Engineer: The site on this putative pre-16S rRNA nuclease from Bacteroidota mixes greasy side chains with charged and polar ones. A nanobody has to cover the former without stranding the latter away from water.

The target: MARILALDYGGKRTGIATTDPLQIIATPLITVETKDLMDYLSKYISSEEVSDIVVGQPTRHDGSLSPIEEKIVEFIQDFTKTHPSVKIHRINEMYSSKDAMQALIKSGVKRMGRRDKKLLDSTAATLLLQEFLYD

The starting nanobody: EVQLVESGGGVVQPGGSLRLSCAASGFTVFDNIMSWVRQAPGKGPEWVSSIFDLIGLKLYADSVKGRFTISRDNSKNTLYLQMNSLRPEDTALYYCAKEEFTPYSIRYYSSQGTLVTVSS

This is the structural model for those sequences.
């Protein structure tokens, strides 16, 4: 079987999570600068079999889509031209346990210290992937 | 070298309890995401529980919520699964799993497992 990835797409940084090849365990992979995301994914897919990518659909406090959604859609369009065999899935973050996840991430930041912000972004992607697999 | 060794399996009656252990070497359990996976006879692998200790998060499959508890002991570098209110459906080979995080790939390490049989 092939891996599933999840992206927590941000304007400056994107957190990435992946499954094992049997799609049982979700785990943090890396956080990249968003400008390097396409190159990173192309390299990763050249060495690892990937069938699906889950991309979060972020919302504002009032439940409307975040302004970054336009950039996410552009990224997905460009990605799909390069990797048409990889299926794209969206999780609307309004309807997930995002508030509980954000509270847990904040607690983890305090424990991990300031310099592990990259791990937090990939942890957020991991929780999206966990939700996709098991919710 | 990364190694995982499980123990604590056995035969127990329905409603009983067991505690599984997974001794780790070659890495620190606290710094890693650790998981329990099980495989019942004739079925594929099933995720049971994960611990993201750096952020204090424990996750469980719906089939085991409220009955199983994942934990670790950092002084022994050991992962645990406390299994209570066991059912015949919990009969499986149980193994722990570690994923190694790198910028370019993830390695998946697992052990041979320990057999749990729940029968009357």
């Amino acid at each position: 079987m092939a891996r599933i990835l999840a992206l927590d797409y941000g304007g400056k940084r994107t957190g990435i999570a992946t499954t094992d090849p049997l799609q049982i365990i979700a785990t943090p992979l890396i956080t990249v600068e968003t400008k390097d995301l396409m190159d990173y994914l192309s390299k990763y897919i050249s060495s690892e079999e990937v069938s699906d990518i889950v991309v979060g659909q972020p919302t504002r406090h009032d439940g409307s889509l975040s302004p970054i959604e336009e950039k996410i859609v552009e990224f997905i369009q460009d990605f799909t031209k390069t990797h048409p065999s990889v299926k794209i899935h969206r999780i609307n973050e309004m309807y997930s346990s995002k508030d509980a996840m954000q509270a847990l991430i904040k607690s983890g930041v305090k424990r991990m210290g300031r310099r592990d912000k990259k791990l937090l972004d990939s942890t957020a992607a991991t929780l999206l992937l966990q939700e996709f697999l098991y919710d | 070298e990364v190694q995982l060794v499980e123990s604590g399996g056995g035969v127990v009656q329905p409603g009983g309890s067991l505690r599984l252990s997974c001794a780790a070497s070659g890495f620190t359990v606290f710094d890693n995401i650790m998981s329990w996976v099980r495989q019942a006879p004739g079925k594929g692998p099933e995720w049971v529980s994960s611990i993201f200790d750096l952020i204090g998060l424990k996750l469980y499959a719906d089939s085991v919520k409220g009955r199983f508890t994942i934990s670790r002991d950092n002084s022994k570098n050991t992962l645990y699964l406390q299994m209570n209110s066991l059912r015949p459906e919990d009969t499986a080979l149980y193994y722990c799993a570690k994923e190694e995080f790198t910028p370019y790939s993830i390695r998946y390490y697992s052990s041979q497992g320990t057999l749990v049989t729940v029968s009357s």

Analyst: Every structure and binding verdict here comes from computation rather than measurement. Residues are numbered sequentially along each chain, not by an antibody scheme.

Engineer: Binder Ile106, in CDR3, has no assignable contacts because the starting design cannot be placed reliably. Is predicted binding worse or better with Ile106Ser?

Analyst: Far better, and this variant becomes the running best. Ser106 hydrogen-bonds to target Arg3. A small hydroxyl group probably suits that polar neighborhood better than a branched hydrocarbon.

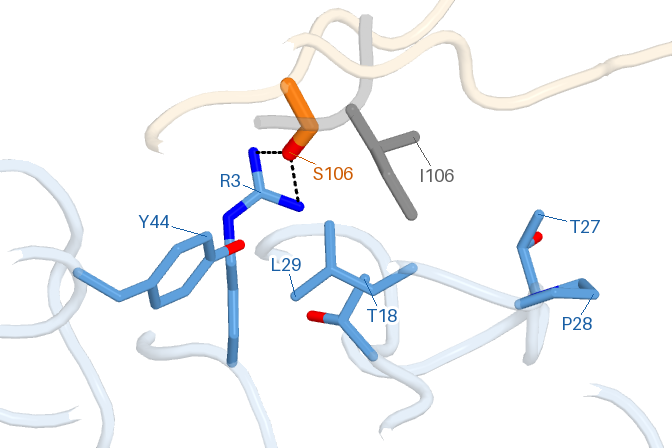
Ile106Ser, with the old side chain gray, the new one orange, and target residues including Arg3 and Tyr44 blue. Dashes in these pictures mark polar contacts in a single prediction; the text counts only contacts that most of the models share.

Engineer: Binder Ser35, just after CDR1, rests against target Ile25. Is Ser35Lys bad news for predicted binding?

Analyst: Yes, very bad. No dependable binding arrangement remains. A long, charged lysine likely finds neither room nor a partner beside that hydrophobic loop residue.

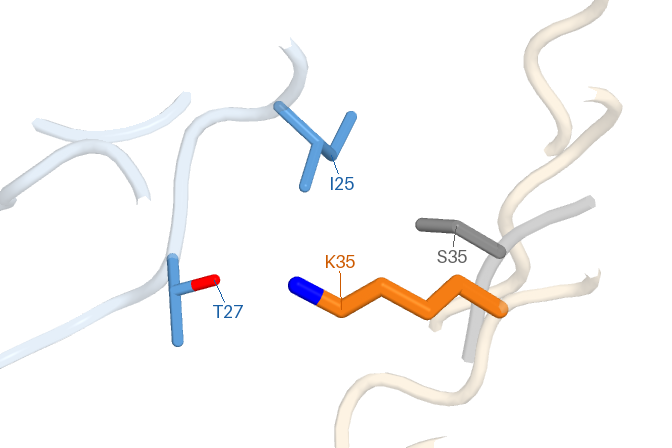
Ser35Lys beside target Ile25 and Thr27.

Engineer: Binder Phe52, in CDR2, lies against target Thr126 and Leu127. What is the expected affinity change for Phe52Gln?

Analyst: A large decrease, and the binder's placement becomes uncertain. A polar amide presumably cannot replace the ring's nonpolar contact with this helix.

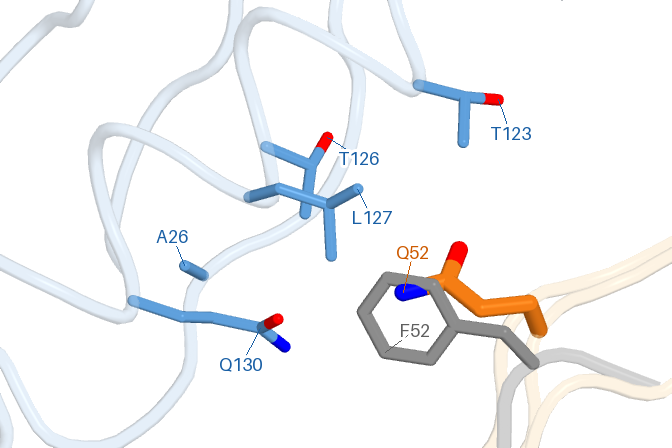
Phe52Gln with target Thr123, Thr126 and Leu127.

Engineer: Binder Ile55, also in CDR2, only grazes target Arg111 and Thr123. Does Ile55Phe improve or worsen modelled binding?

Analyst: It improves it, so the mutation carries forward. Phe55 meets target Ile105 and Met112, suggesting that the larger ring reaches hydrophobic surface that isoleucine misses. Binder Leu59 also gains contact with target Leu127.

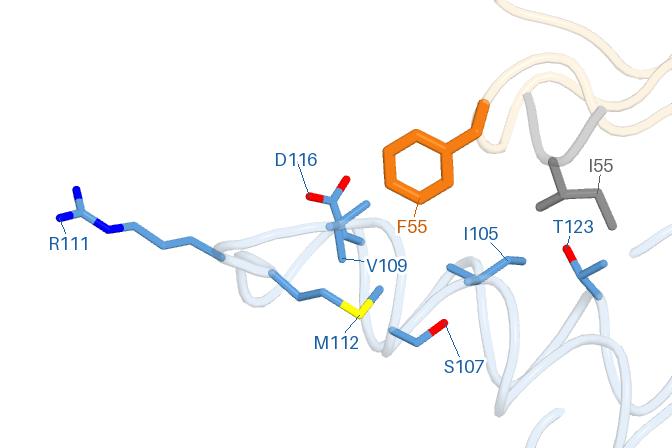
Ile55Phe among target Ile105, Arg111, Met112 and Thr123.

Engineer: Binder Ile33, in CDR1, touches target Thr27 and Pro28. What happens to predicted binding if we go with Ile33Tyr?

Analyst: It improves, giving a new running best. Tyr33 keeps both contacts and adds target Thr126, so it may help by spanning strand and helix. Binder Asp31 also gains a salt bridge to target Arg115.

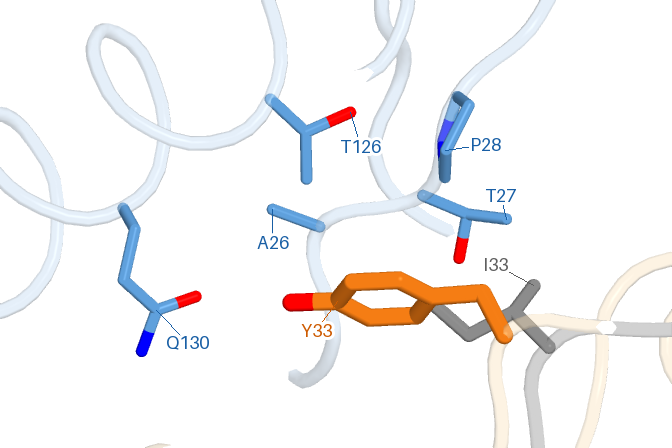
Ile33Tyr with target Thr27, Pro28 and Thr126.

Engineer: Binder Glu99, in CDR3, forms a salt bridge with target Arg3 and touches Thr27. Is computed binding worse or better with Glu99His?

Analyst: Far worse. His99 contacts target Asp20 and Thr27, but the salt bridge is gone, as are hydrogen bonds from binder Ser105 and Ser106 to target Glu48 and Tyr44. The negative charge probably anchors the loop.

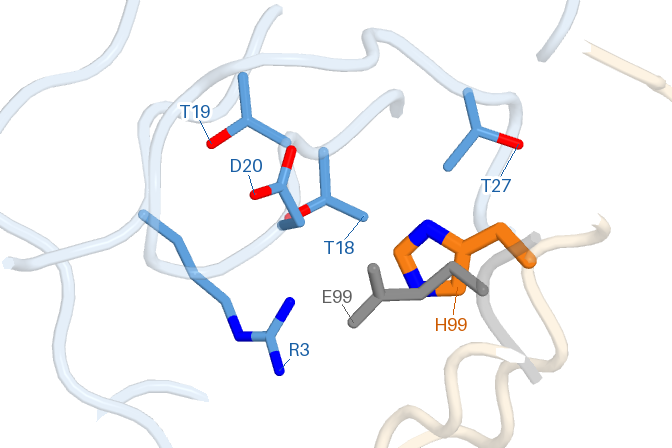
Glu99His near target Arg3, Asp20 and Thr27.

Engineer: Binder Tyr33 covers target Thr27, Pro28 and Thr126. Is Tyr33Met bad news in the predictions?

Analyst: No, neither good nor bad, so tyrosine stays. Met33 touches target Ala26, Thr27 and Pro28. The salt bridge from binder Asp31 disappears, while CDR2 gains some helix contacts and loses others. These shifts may cancel, and an aromatic ring seems optional here.

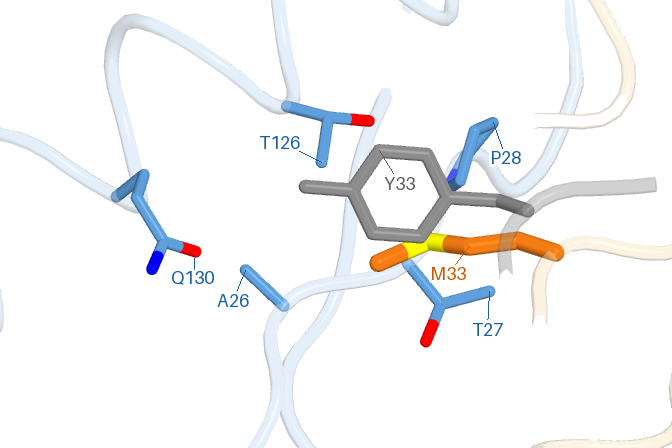
Tyr33Met with target Ala26, Thr27, Pro28 and Thr126.

Engineer: Back at binder Ser35, against target Ile25, what is the expected affinity change for Ser35Met?

Analyst: A large decrease. Met35 still touches target Ile25, but binder Val37 and Trp47 lose contact with target Ile24. Since both lysine and uncharged methionine fare badly, size is the likely problem.

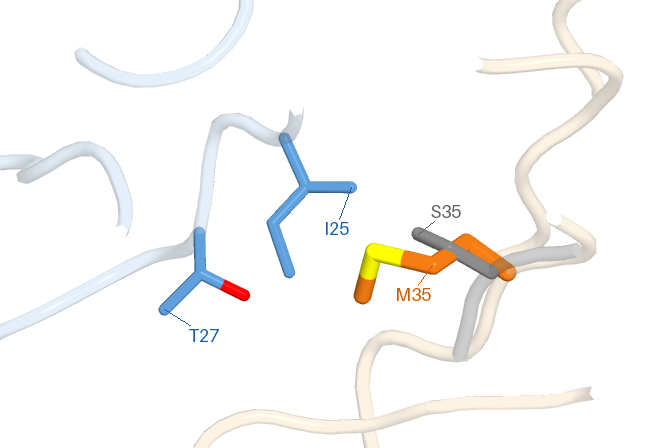
Ser35Met beside target Ile25 and Thr27.

Engineer: Binder Leu59, in the strand after CDR2, sits against target Leu127 and Gln130. Can you tell me whether Leu59Tyr improves or worsens predicted binding?

Analyst: It worsens it greatly. Tyr59 touches the same residues, so its own contacts don't explain the drop. Binder Asp31 loses its salt bridge and binder Leu57 leaves target Leu127, perhaps because the ring displaces its surroundings.

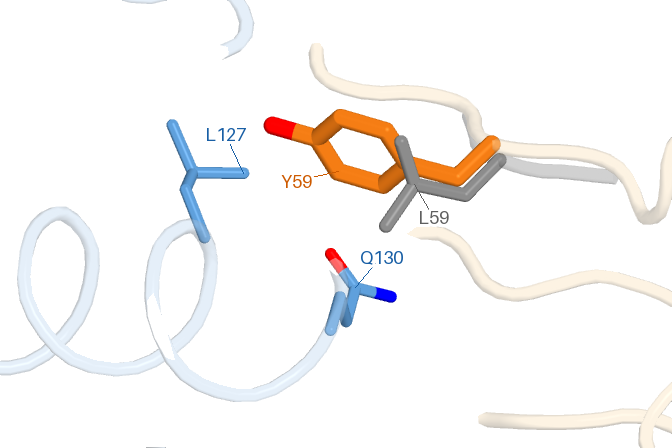
Leu59Tyr with target Leu127 and Gln130.

Engineer: With that leucine still on target Leu127 and Gln130, what happens to modelled binding with Leu59Thr?

Analyst: It gets weaker. Thr59 only brushes those residues, and binder Trp47 loses target Ile24 and Gln130. Threonine is probably too short and polar to fill the space.

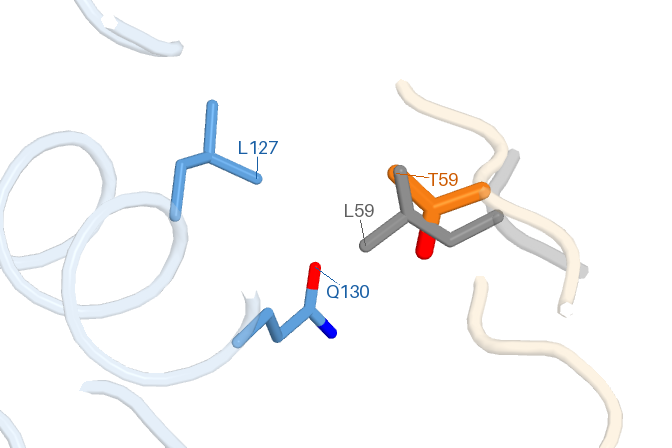
Leu59Thr with target Leu127 and Gln130.

Engineer: Leu59Gly removes the side chain facing that same pair. Is predicted binding worse or better?

Analyst: Far worse. Gly59 makes no lasting contact with the target, and binder Trp47 again loses target Gln130. Together, these variants suggest a need for a medium-sized hydrophobic side chain, and leucine stays.

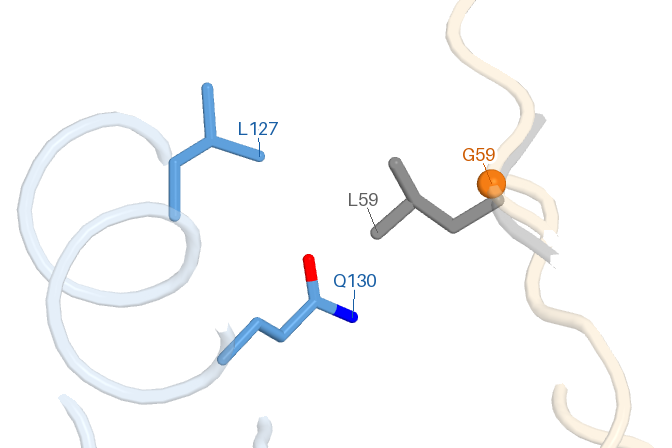
Leu59Gly with target Leu127 and Gln130.

Engineer: Binder Tyr104, in CDR3, leans on target Tyr40 and Lys43. Is Tyr104Phe bad news for computed binding?

Analyst: No, it is about the same, and the running best keeps tyrosine. Phe104 holds both contacts on that helix, so the hydroxyl appears to add little.

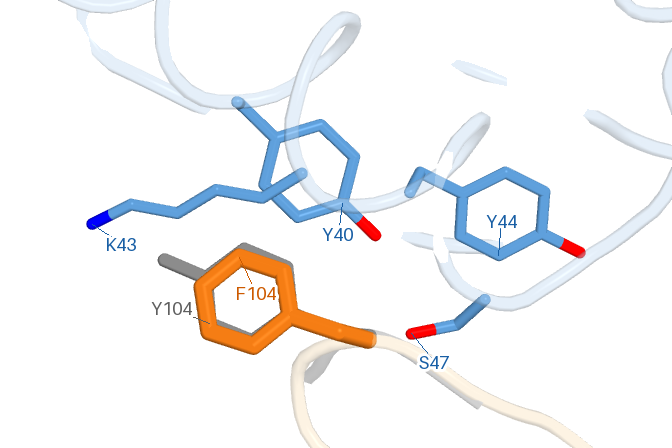
Tyr104Phe near target Tyr40 and Lys43.

Engineer: Binder Phe101, in CDR3, lies over the target's strand residues Thr18, Thr27, Pro28 and Leu29. What affinity change is expected for Phe101His?

Analyst: An increase, and the mutation joins the running best. His101 hydrogen-bonds to target Thr27 and the backbone of Pro28, while still touching Leu29. Its ring nitrogens plausibly satisfy polar groups that phenylalanine can only cover.

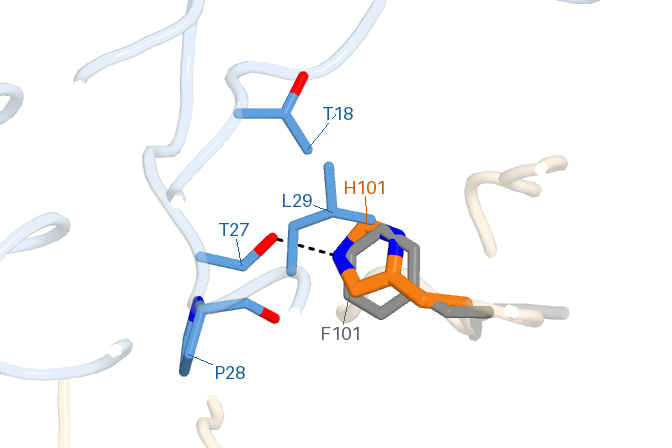
Phe101His with target Thr18, Thr27, Pro28 and Leu29.

Engineer: Binder Pro103, in the same loop, hydrogen-bonds through its backbone to target Tyr40. Does Pro103Glu improve or worsen predicted binding?

Analyst: Neither; it looks neutral, so proline remains. Glu103 makes the same backbone bond, which may be why the side chain matters little.

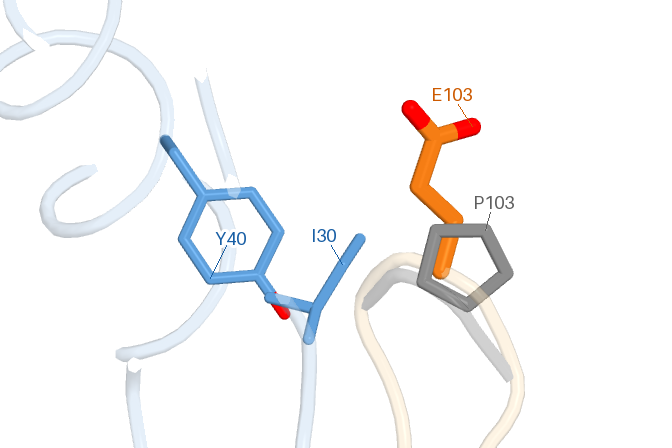
Pro103Glu near target Ile30 and Tyr40.

Engineer: Binder Ser106 now hydrogen-bonds to target Tyr44 and, through its backbone, to Glu48. What happens to modelled binding with the reversal, Ser106Ile?

Analyst: It gets weaker. Ile106 contacts target Thr18, Thr27 and Leu29, and its backbone bonds to Arg3. However, binder Glu99 loses its salt bridge and binder His101 its bond to target Thr27. The added bulk seems to cost more in polar pairing than it earns in packing.

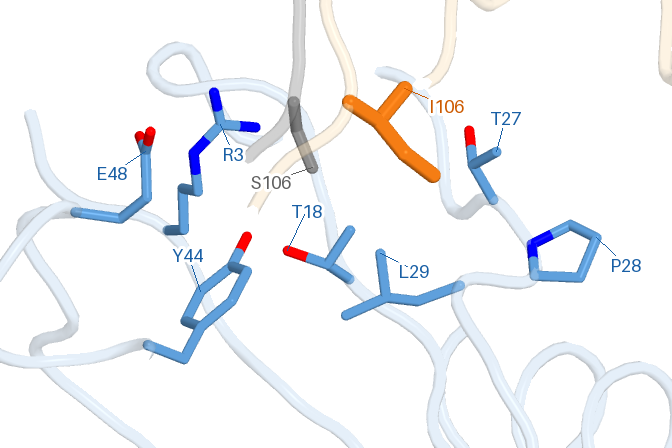
Ser106Ile among target Arg3, Thr27, Tyr44 and Glu48.

Engineer: Which design is best overall?

Analyst: The one carrying Ile106Ser, Ile55Phe, Ile33Tyr and Phe101His. Its predicted binding is far better than the start's, and its interface is modelled with confidence.

Its sequence: EVQLVESGGGVVQPGGSLRLSCAASGFTVFDNYMSWVRQAPGKGPEWVSSIFDLFGLKLYADSVKGRFTISRDNSKNTLYLQMNSLRPEDTALYYCAKEEHTPYSSRYYSSQGTLVTVSS

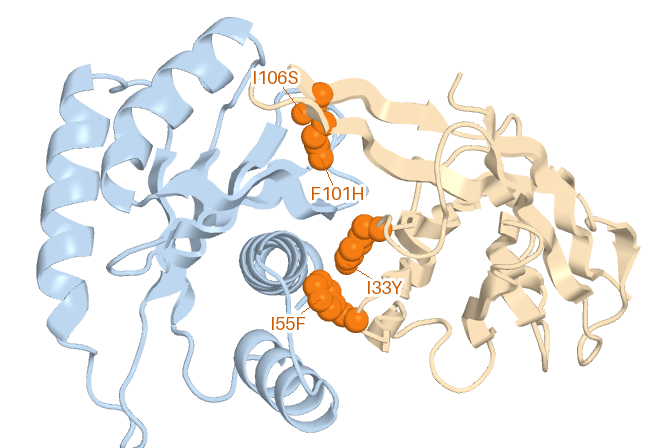
The whole final complex, with the target pale blue, the binder pale orange, and side chains that differ from the start as orange spheres.

Engineer: So what does this target want from a binder?

Analyst: Along the target's helical face, the predictions favor well-fitted hydrophobic side chains. Binder Phe55 covers target Ile105, Leu119, Leu120 and Thr123, binder Phe52 meets target Thr123, and binder Leu59 fits against target Leu127 and Gln130. At binder position 33, tyrosine or methionine suits the adjoining strand.

In CDR3 they favor polar partners: an acid at binder position 99 for target Arg3, histidine at 101 for target Thr27 and Pro28, and serine at 106 near target Tyr44 and Glu48. Binder positions 103 and 104 tolerate the mutations tried.

On the binder, the predictions argue against long side chains at 35, a polar amide at 52, enlarging or shrinking Leu59, removing the charge at 99, and branched hydrophobic bulk at 106.